# Editing a minibinder against a host attachment protein

The target was a host attachment protein from unclassified Gammaproteobacteria, possibly a single domain of it.

Target sequence: MCSSLVIVAESSRARIFEMVNPGKPLTEIKDMVHPGSRAHAHDLTADLPGRSFDSRGQARHAMVDAMDVKEQQALLFAEQLAAYINTECRNNNLERLYIVAAPHFLGQLRKKLDAAAKHHIARQLNKNLVTMDEATIRKHLF

Starting minibinder: QFIEEEEGGSTRIVIIEADNIDDALDYLYERMEKNGFNLFELLFPPYEEGGKRFYRFRIYKDQ

Predicted complex (target, then binder):
Amino acid sequence: MCSSLVIVAESSRARIFEMVNPGKPLTEIKDMVHPGSRAHAHDLTADLPGRSFDSRGQARHAMVDAMDVKEQQALLFAEQLAAYINTECRNNNLERLYIVAAPHFLGQLRKKLDAAAKHHIARQLNKNLVTMDEATIRKHLF
Amino acid sequence: QFIEEEEGGSTRIVIIEADNIDDALDYLYERMEKNGFNLFELLFPPYEEGGKRFYRFRIYKDQ
Repeated sequence: MCSSLVIVAESSRARIFEMVNPGKPLTEIKDMVHPGSRAHAHDLTADLPGRSFDSRGQARHAMVDAMDVKEQQALLFAEQLAAYINTECRNNNLERLYIVAAPHFLGQLRKKLDAAAKHHIARQLNKNLVTMDEATIRKHLF
Repeated sequence: QFIEEEEGGSTRIVIIEADNIDDALDYLYERMEKNGFNLFELLFPPYEEGGKRFYRFRIYKDQ
């Protein structure tokens, strides 16, 4: 029996479900959470935001630094998730791939998917449903 | 590149001529973003006609 995967993701978390029988409840098989705090070795930049001497320059600088780190973490997570998906799609028993993800993260993710994975995509929804229960996720996608 | 749409509420059929799925998806994403579509379904199988490959999608708005 071939099964299908349902990927529900945003920039720091992905929930992965197995679908064996269409129309039946999905089975969550993996919950990936990116450990961004360890990759934020420069979180010590937080030492700087509390010292505002020129609100325009200093506040903007601190905000840009935080955004760069968040974007880097999202890209690293997209690579991690894509590697998982690419491996699963190369296993001969995967039938279809269904992807639900926050729009910006989905753009990052699809750039890391290989051709085999892209050929498996049966449906894709640009929506962040990571915190929703299985029934809600299933209803939005199917 | 050839695109065909059916009118009828929030659902369209889109047919894209492309050499591979990567190119087809790139065109599809651009069109969906411009027009507020957020769900697609790939309609299998892709087909070939006149030496050209076609990918068929159903797209949905405001899902």

All structures, and all verdicts on whether binding rose, fell or held steady, were computed rather than measured.

## F40S and F44K

The calculation disfavored F40S with F44K. In the starting design, the first incumbent, Phe40 on the binder's third strand packed against target Ile121 and Gln124, while Phe44 in the following loop lay against target Arg96. The mutant could not be placed reliably, perhaps because it gave up both aromatic rings and brought a positive charge near an arginine.

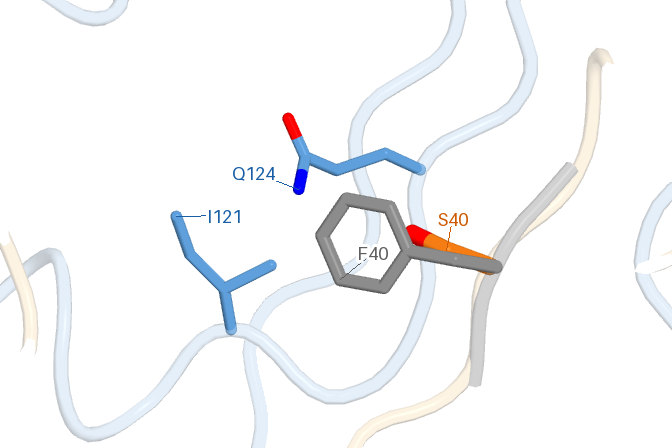
F40S beside target Ile121 and Gln124, with the old side chain gray, the new one orange and target residues blue. Only one of the repeated predictions is pictured each time, with dashes for its possible hydrogen bonds; the text counts only contacts that most of the models share.

## F40Y and Q63A

F40Y with Q63A was predicted to bind worse. Tyrosine added a hydroxyl to the ring that met target Ile121, and alanine shortened the binder's last residue, which had made a backbone hydrogen bond to target Lys127. The binding mode became uncertain, and neither edit could be singled out.

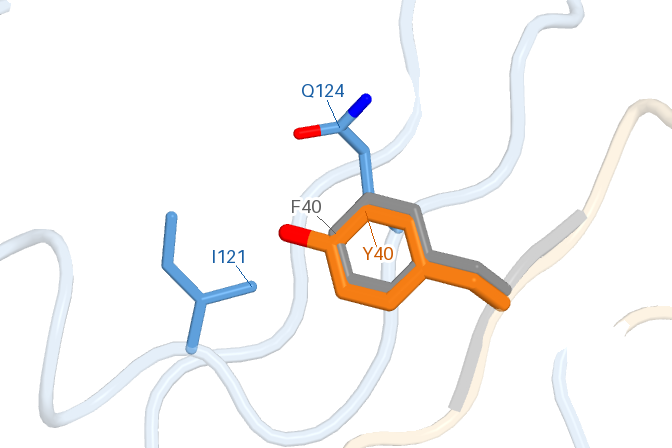
F40Y with target Ile121 and Gln124.

## F40L and F44W

Predicted binding was far worse for F40L with F44W, and no dependable pose emerged. Both positions stayed hydrophobic, so greasiness alone apparently could not replace the phenylalanines' fit against target Ile121, Gln124 and Arg96.

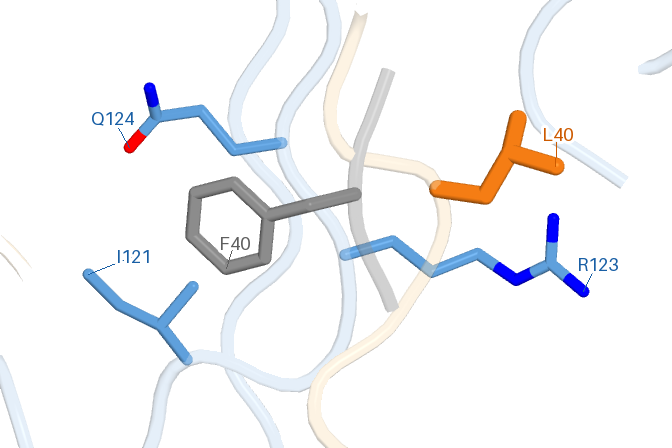
F40L overlaid on the incumbent's pose, near target Ile121, Arg123 and Gln124.

## Y29K and E41N

Y29K with E41N was strongly disfavored by the calculation. Tyr29, on the binder's helix, had packed on target Arg110 and hydrogen-bonded to target Gln124, and Glu41, on the third strand, had formed a salt bridge with target Arg123. Adding a positive charge and removing a negative one opposite arginines may explain why the mutant found no convincing placement.

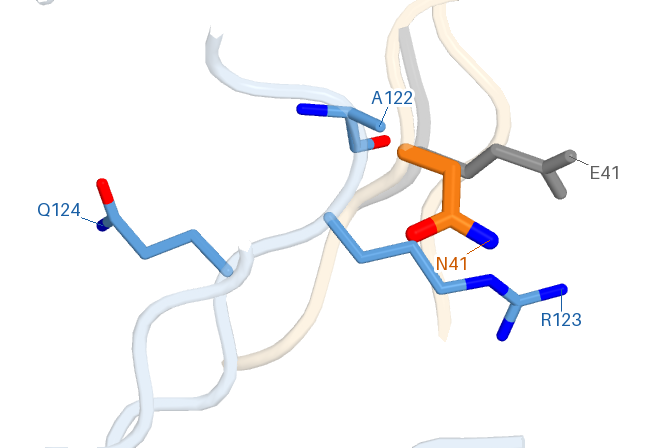
E41N overlaid on the incumbent's pose, near target Ala122, Arg123 and Gln124.

## I3R

I3R left predicted binding about the same, and the incumbent stayed. Neither isoleucine nor arginine at this first-strand position touched the target consistently.

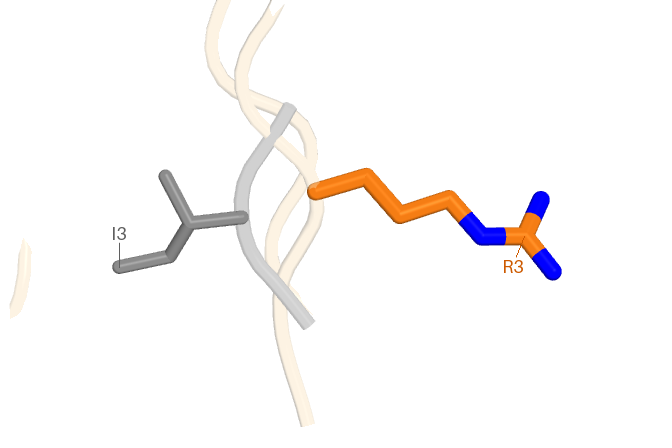
I3R, with no target residue close enough to draw.

## L39Q

The L39Q mutant was predicted to bind far worse. Leu39, on the third strand, had packed against target Leu125, whereas glutamine left the pose unresolved. A polar amide was probably a poor partner for that hydrophobic surface.

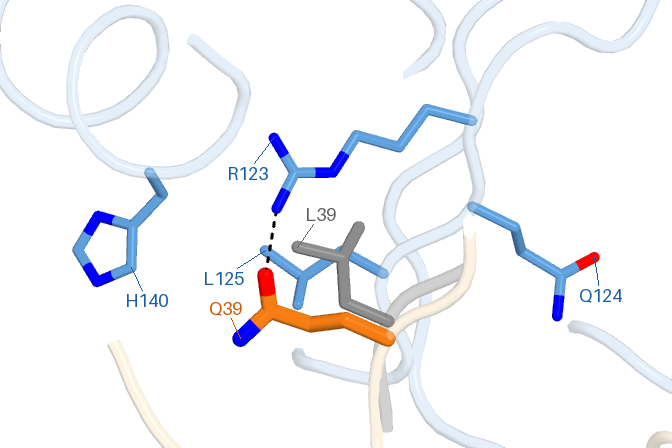
L39Q among target Arg123, Gln124, Leu125 and His140.

## Y27L

The calculation was essentially indifferent to Y27L, so the incumbent stood. This helix position made no lasting target contact with either side chain.

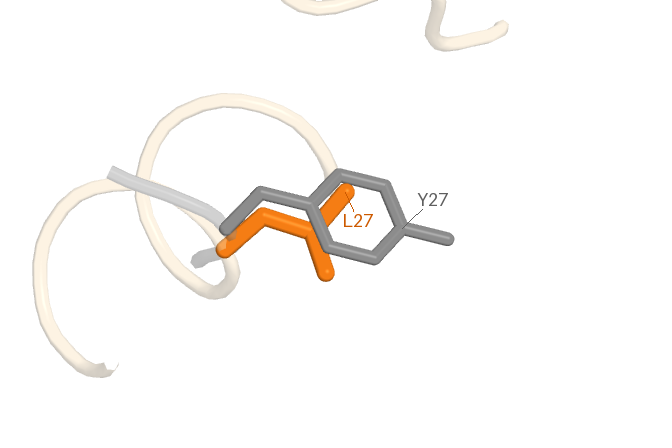
Y27L, with no target residue within drawing range.

## E41I and F44L

The calculation strongly disfavored E41I with F44L. Isoleucine could not reproduce Glu41's salt bridge to target Arg123, and leucine removed the ring that had rested on target Arg96. Either loss might have left the mutant without a reliable pose.

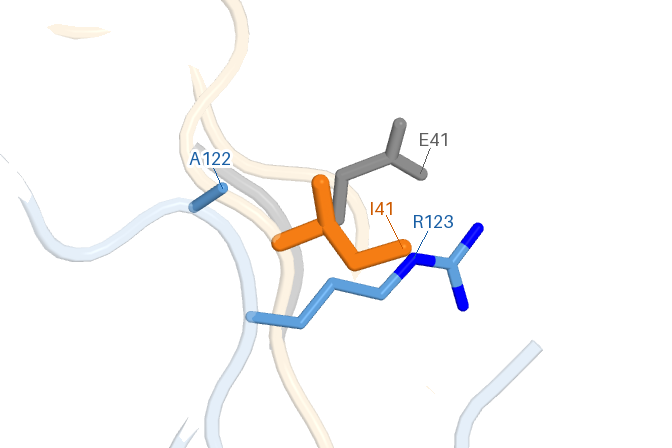
E41I overlaid on the incumbent's pose, near target Ala122 and Arg123.

## L25F and L39V

L25F with L39V came out about level with the incumbent and was set aside. On the helix, Phe25 kept leucine's contact with target Lys118 and also reached target Ile121. Val39 packed on target Arg123 instead of Leu125, and binder Asp62 picked up target Lys127 and His140. The extra contacts brought no clear predicted benefit.

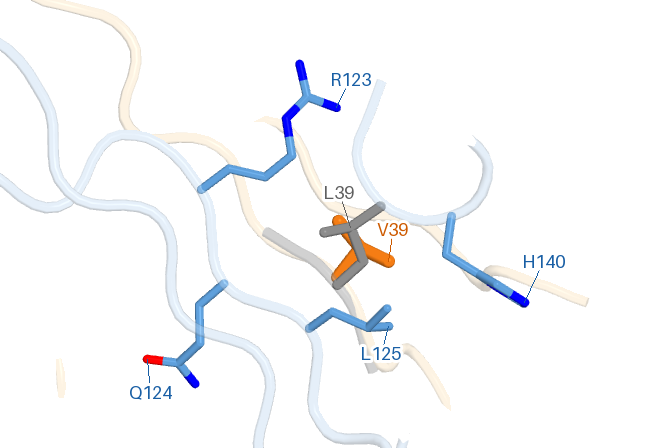
L39V among target Arg123, Gln124, Leu125 and His140.

## D22T and Y27L

D22T with Y27L was predicted to bind far better and became the incumbent. Thr22, on the helix, still packed against target Lys118 but gave up aspartate's salt bridge to it, and binder Asp26 lost its salt bridge to target Arg110. Leu27 again stayed clear of the target. Since Y27L alone had been neutral, D22T was the likelier cause, though the two may have acted together. The contacts did not explain the gain.

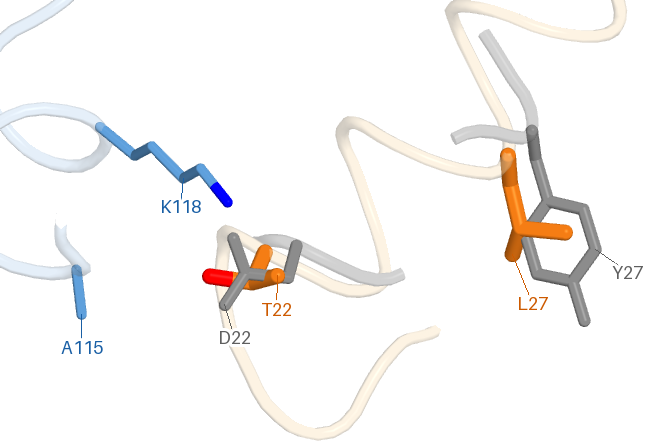
D22T and Y27L, with target Ala115 and Lys118.

## L42P

Predicted binding was far worse with L42P. Leu42 had joined the binder's third strand to target Ala122 through a backbone hydrogen bond. Proline lacks an amide hydrogen and fits strands poorly, so it probably disrupted this pairing, and no trustworthy pose remained.

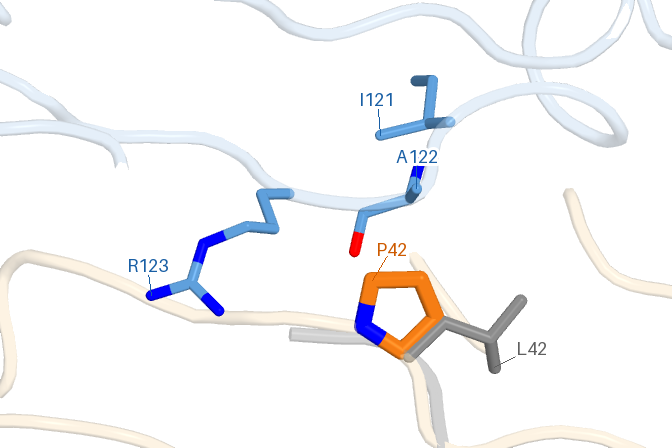
L42P overlaid on the incumbent's pose, near target Ile121, Ala122 and Arg123.

## N20D and Y29D

The calculation favored N20D with Y29D, and both were carried forward. Asp29 traded tyrosine's packing and its hydrogen bond to target Gln124 for a salt bridge with target Arg110. Binder Leu25 gained packing and a backbone hydrogen bond with that arginine, while Thr22 switched from packing on target Lys118 to hydrogen-bonding with it. Loop position 20 had no stable contact before or after. Added negative charge plausibly suited this basic surface, but the edits were not separated.

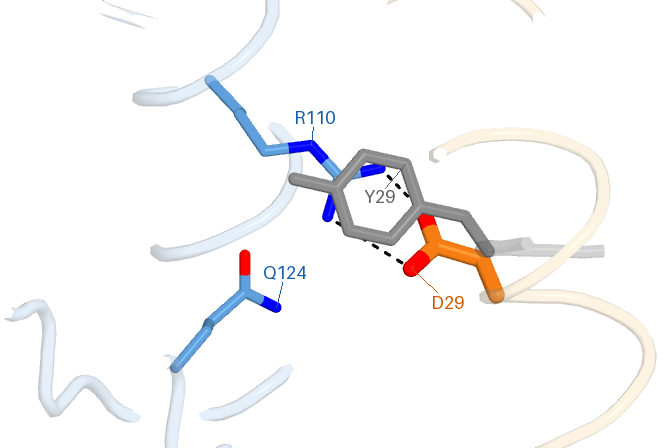
Y29D with target Arg110 and Gln124.

## E41Y and F44M

E41Y with F44M was predicted to bind worse. Tyr41 packed on target Arg123 without the salt bridge, and Met44 lost phenylalanine's contacts with target Arg96 and Ala122. Binder Ile21 also slipped off target His119. The flexible methionine may have been a poor substitute for a flat ring, though the lost charge could also have mattered.

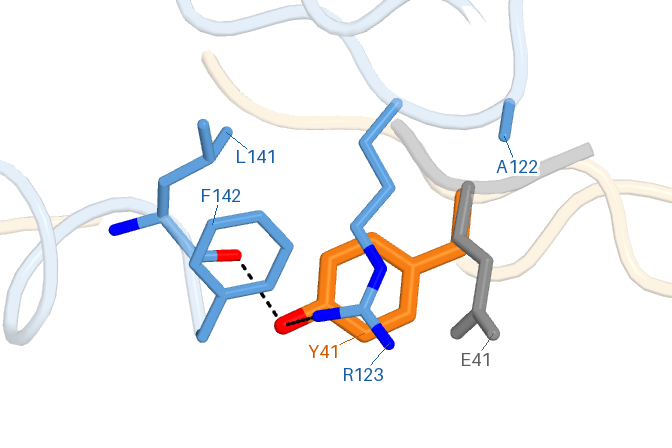
E41Y near target Ala122, Arg123, Leu141 and Phe142.

## D29W

D29W was disfavored by the calculation. Tryptophan replaced the salt bridge to target Arg110 with packing on Arg110, Lys118 and Gln124, plus a hydrogen bond to Gln124. Meanwhile binder Thr22 lost its hydrogen bond to Lys118, and Leu25 and Phe44 each lost some packing. The bulky ring may have unsettled its neighbors by more than its own contacts repaid.

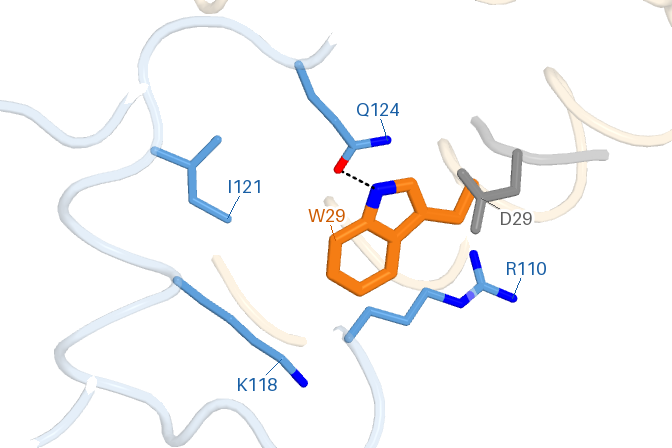
D29W among target Arg110, Lys118, Ile121 and Gln124.

## I21V and L25V

The mutant carrying I21V and L25V was predicted to bind far worse. Ile21 had packed on target Lys118 and His119, and Leu25 on target Arg110. Valine is shorter than both and less suited to helices, so lost reach or a weakened helix could explain the uncertain placement.

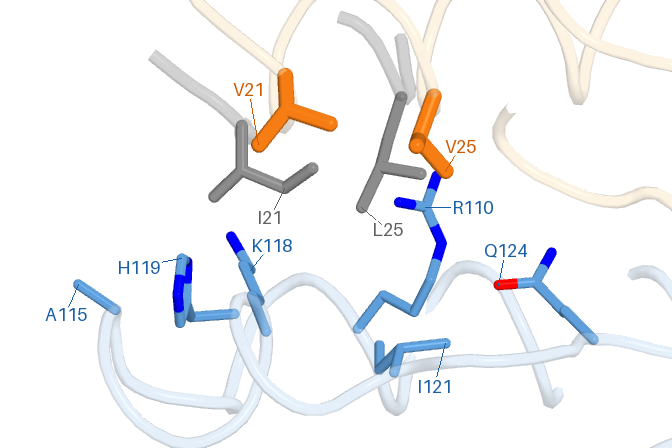
L25V and I21V near target Arg110, Ala115, Lys118, His119, Ile121 and Gln124.

## L42T

L42T was predicted to bind better and took over as the incumbent. Threonine kept the backbone hydrogen bond with target Ala122, added packing there, and hydrogen-bonded to the backbone of target Ile121. Binder Ile21 gained target Ala115, while Asp62 lost target Leu125, Lys127 and His140. A strand-friendly side chain with a hydroxyl probably helped secure the pairing.

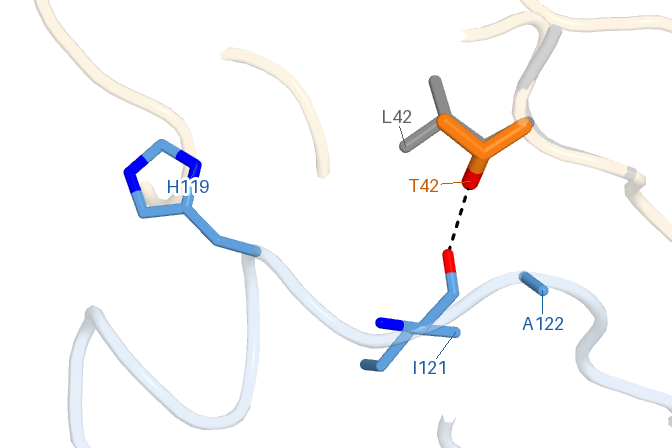
L42T beside target His119, Ile121 and Ala122.

## D29Y and F54Y

D29Y with F54Y made little difference to predicted binding and was not adopted. Tyr29 gave up the salt bridge and recovered its original contacts with target Arg110 and Gln124, while binder Leu25 let go of Arg110. Position 54, on the fifth strand, had no persistent contact either way. The tie suggested that Asp29 was not essential, and that its earlier gain may have owed something to N20D.

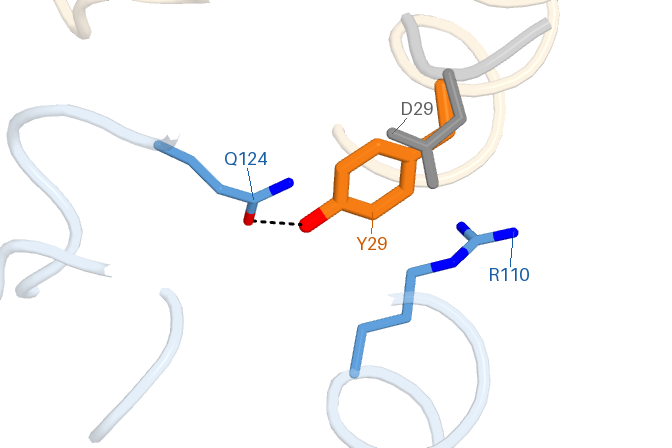
D29Y with target Arg110 and Gln124.

## L25F and E41Q

The calculation rated L25F with E41Q about even, leaving the incumbent in place. Phe25 added packing on target Ile121 but lost the backbone hydrogen bond to target Arg110. Gln41 held target Arg123 by a hydrogen bond instead of a salt bridge. Binder Asp62 regained its contacts, and Ile21 lost target Ala115. A long polar side chain apparently could serve at position 41 without a charge, at least alongside Phe25.

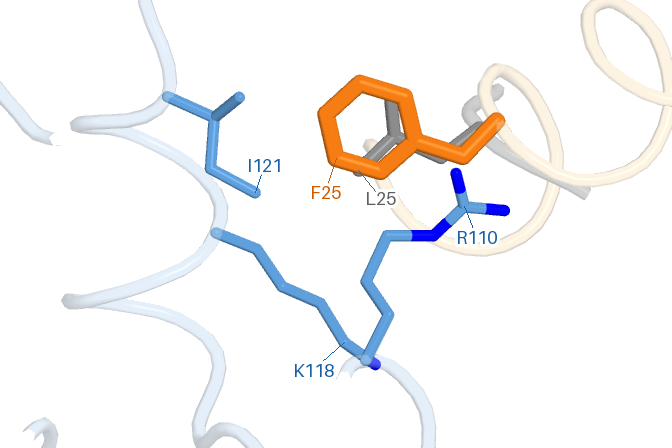
L25F among target Arg110, Lys118 and Ile121.

## L25F and F40L

L25F with F40L was predicted to bind far worse. Phe25 again reached target Ile121, but Leu40 lost that residue, keeping only its packing and backbone hydrogen bond with target Gln124. Binder Ile21 lost target Ala115, and Asp26 lost a re-formed salt bridge to target Arg110. Because L25F had appeared in two neutral mutants, F40L was the likelier cause.

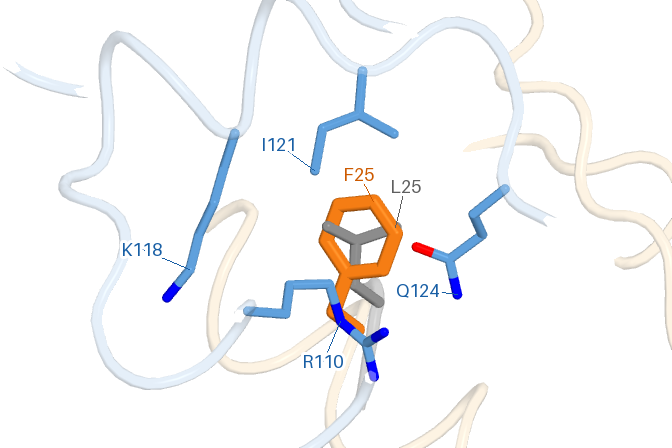
L25F near target Arg110, Lys118, Ile121 and Gln124.

## What the target wants from a binder

The best design carried N20D, D22T, Y27L, Y29D and L42T. It had a confidently modelled interface and was predicted to bind far better than the start.

Final minibinder: QFIEEEEGGSTRIVIIEADDITDALDLLDERMEKNGFNLFETLFPPYEEGGKRFYRFRIYKDQ

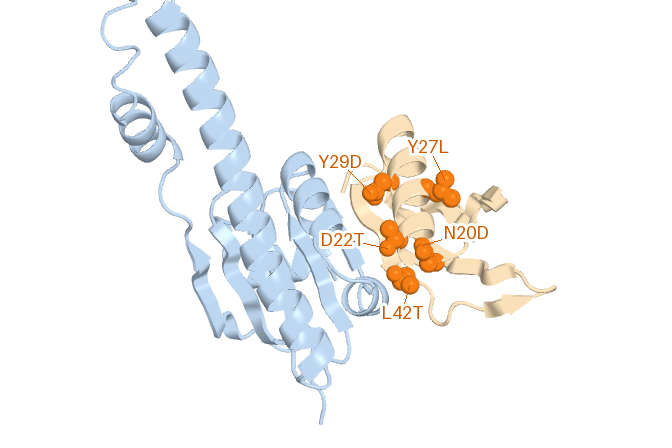
The final complex, with the target pale blue, the binder pale orange and side chains that differ from the start as orange spheres.

The predictions favored a binder strand paired with the target's backbone, through Asn38, Phe40 and Thr42 opposite target Asn126, Gln124 and Ala122. Along it they preferred a hydrophobic residue at 39, phenylalanine at 40, glutamate or perhaps glutamine at 41, and threonine at 42, followed by phenylalanine at 44 against target Arg96. Every mutant that replaced either phenylalanine fared worse, although each carried two edits.

On the binder's helix, the predictions favored isoleucine at 21, threonine at 22, and leucine or phenylalanine at 25, around target Lys118. Asp26 and Asp29 faced target Arg110, with tyrosine a plausible alternative at 29.

They argued against proline at 42, glutamine at 39, tryptophan at 29, valines at both 21 and 25, and probably positive charges opposite the target's arginines. Extra contacts alone did not reliably improve predicted binding.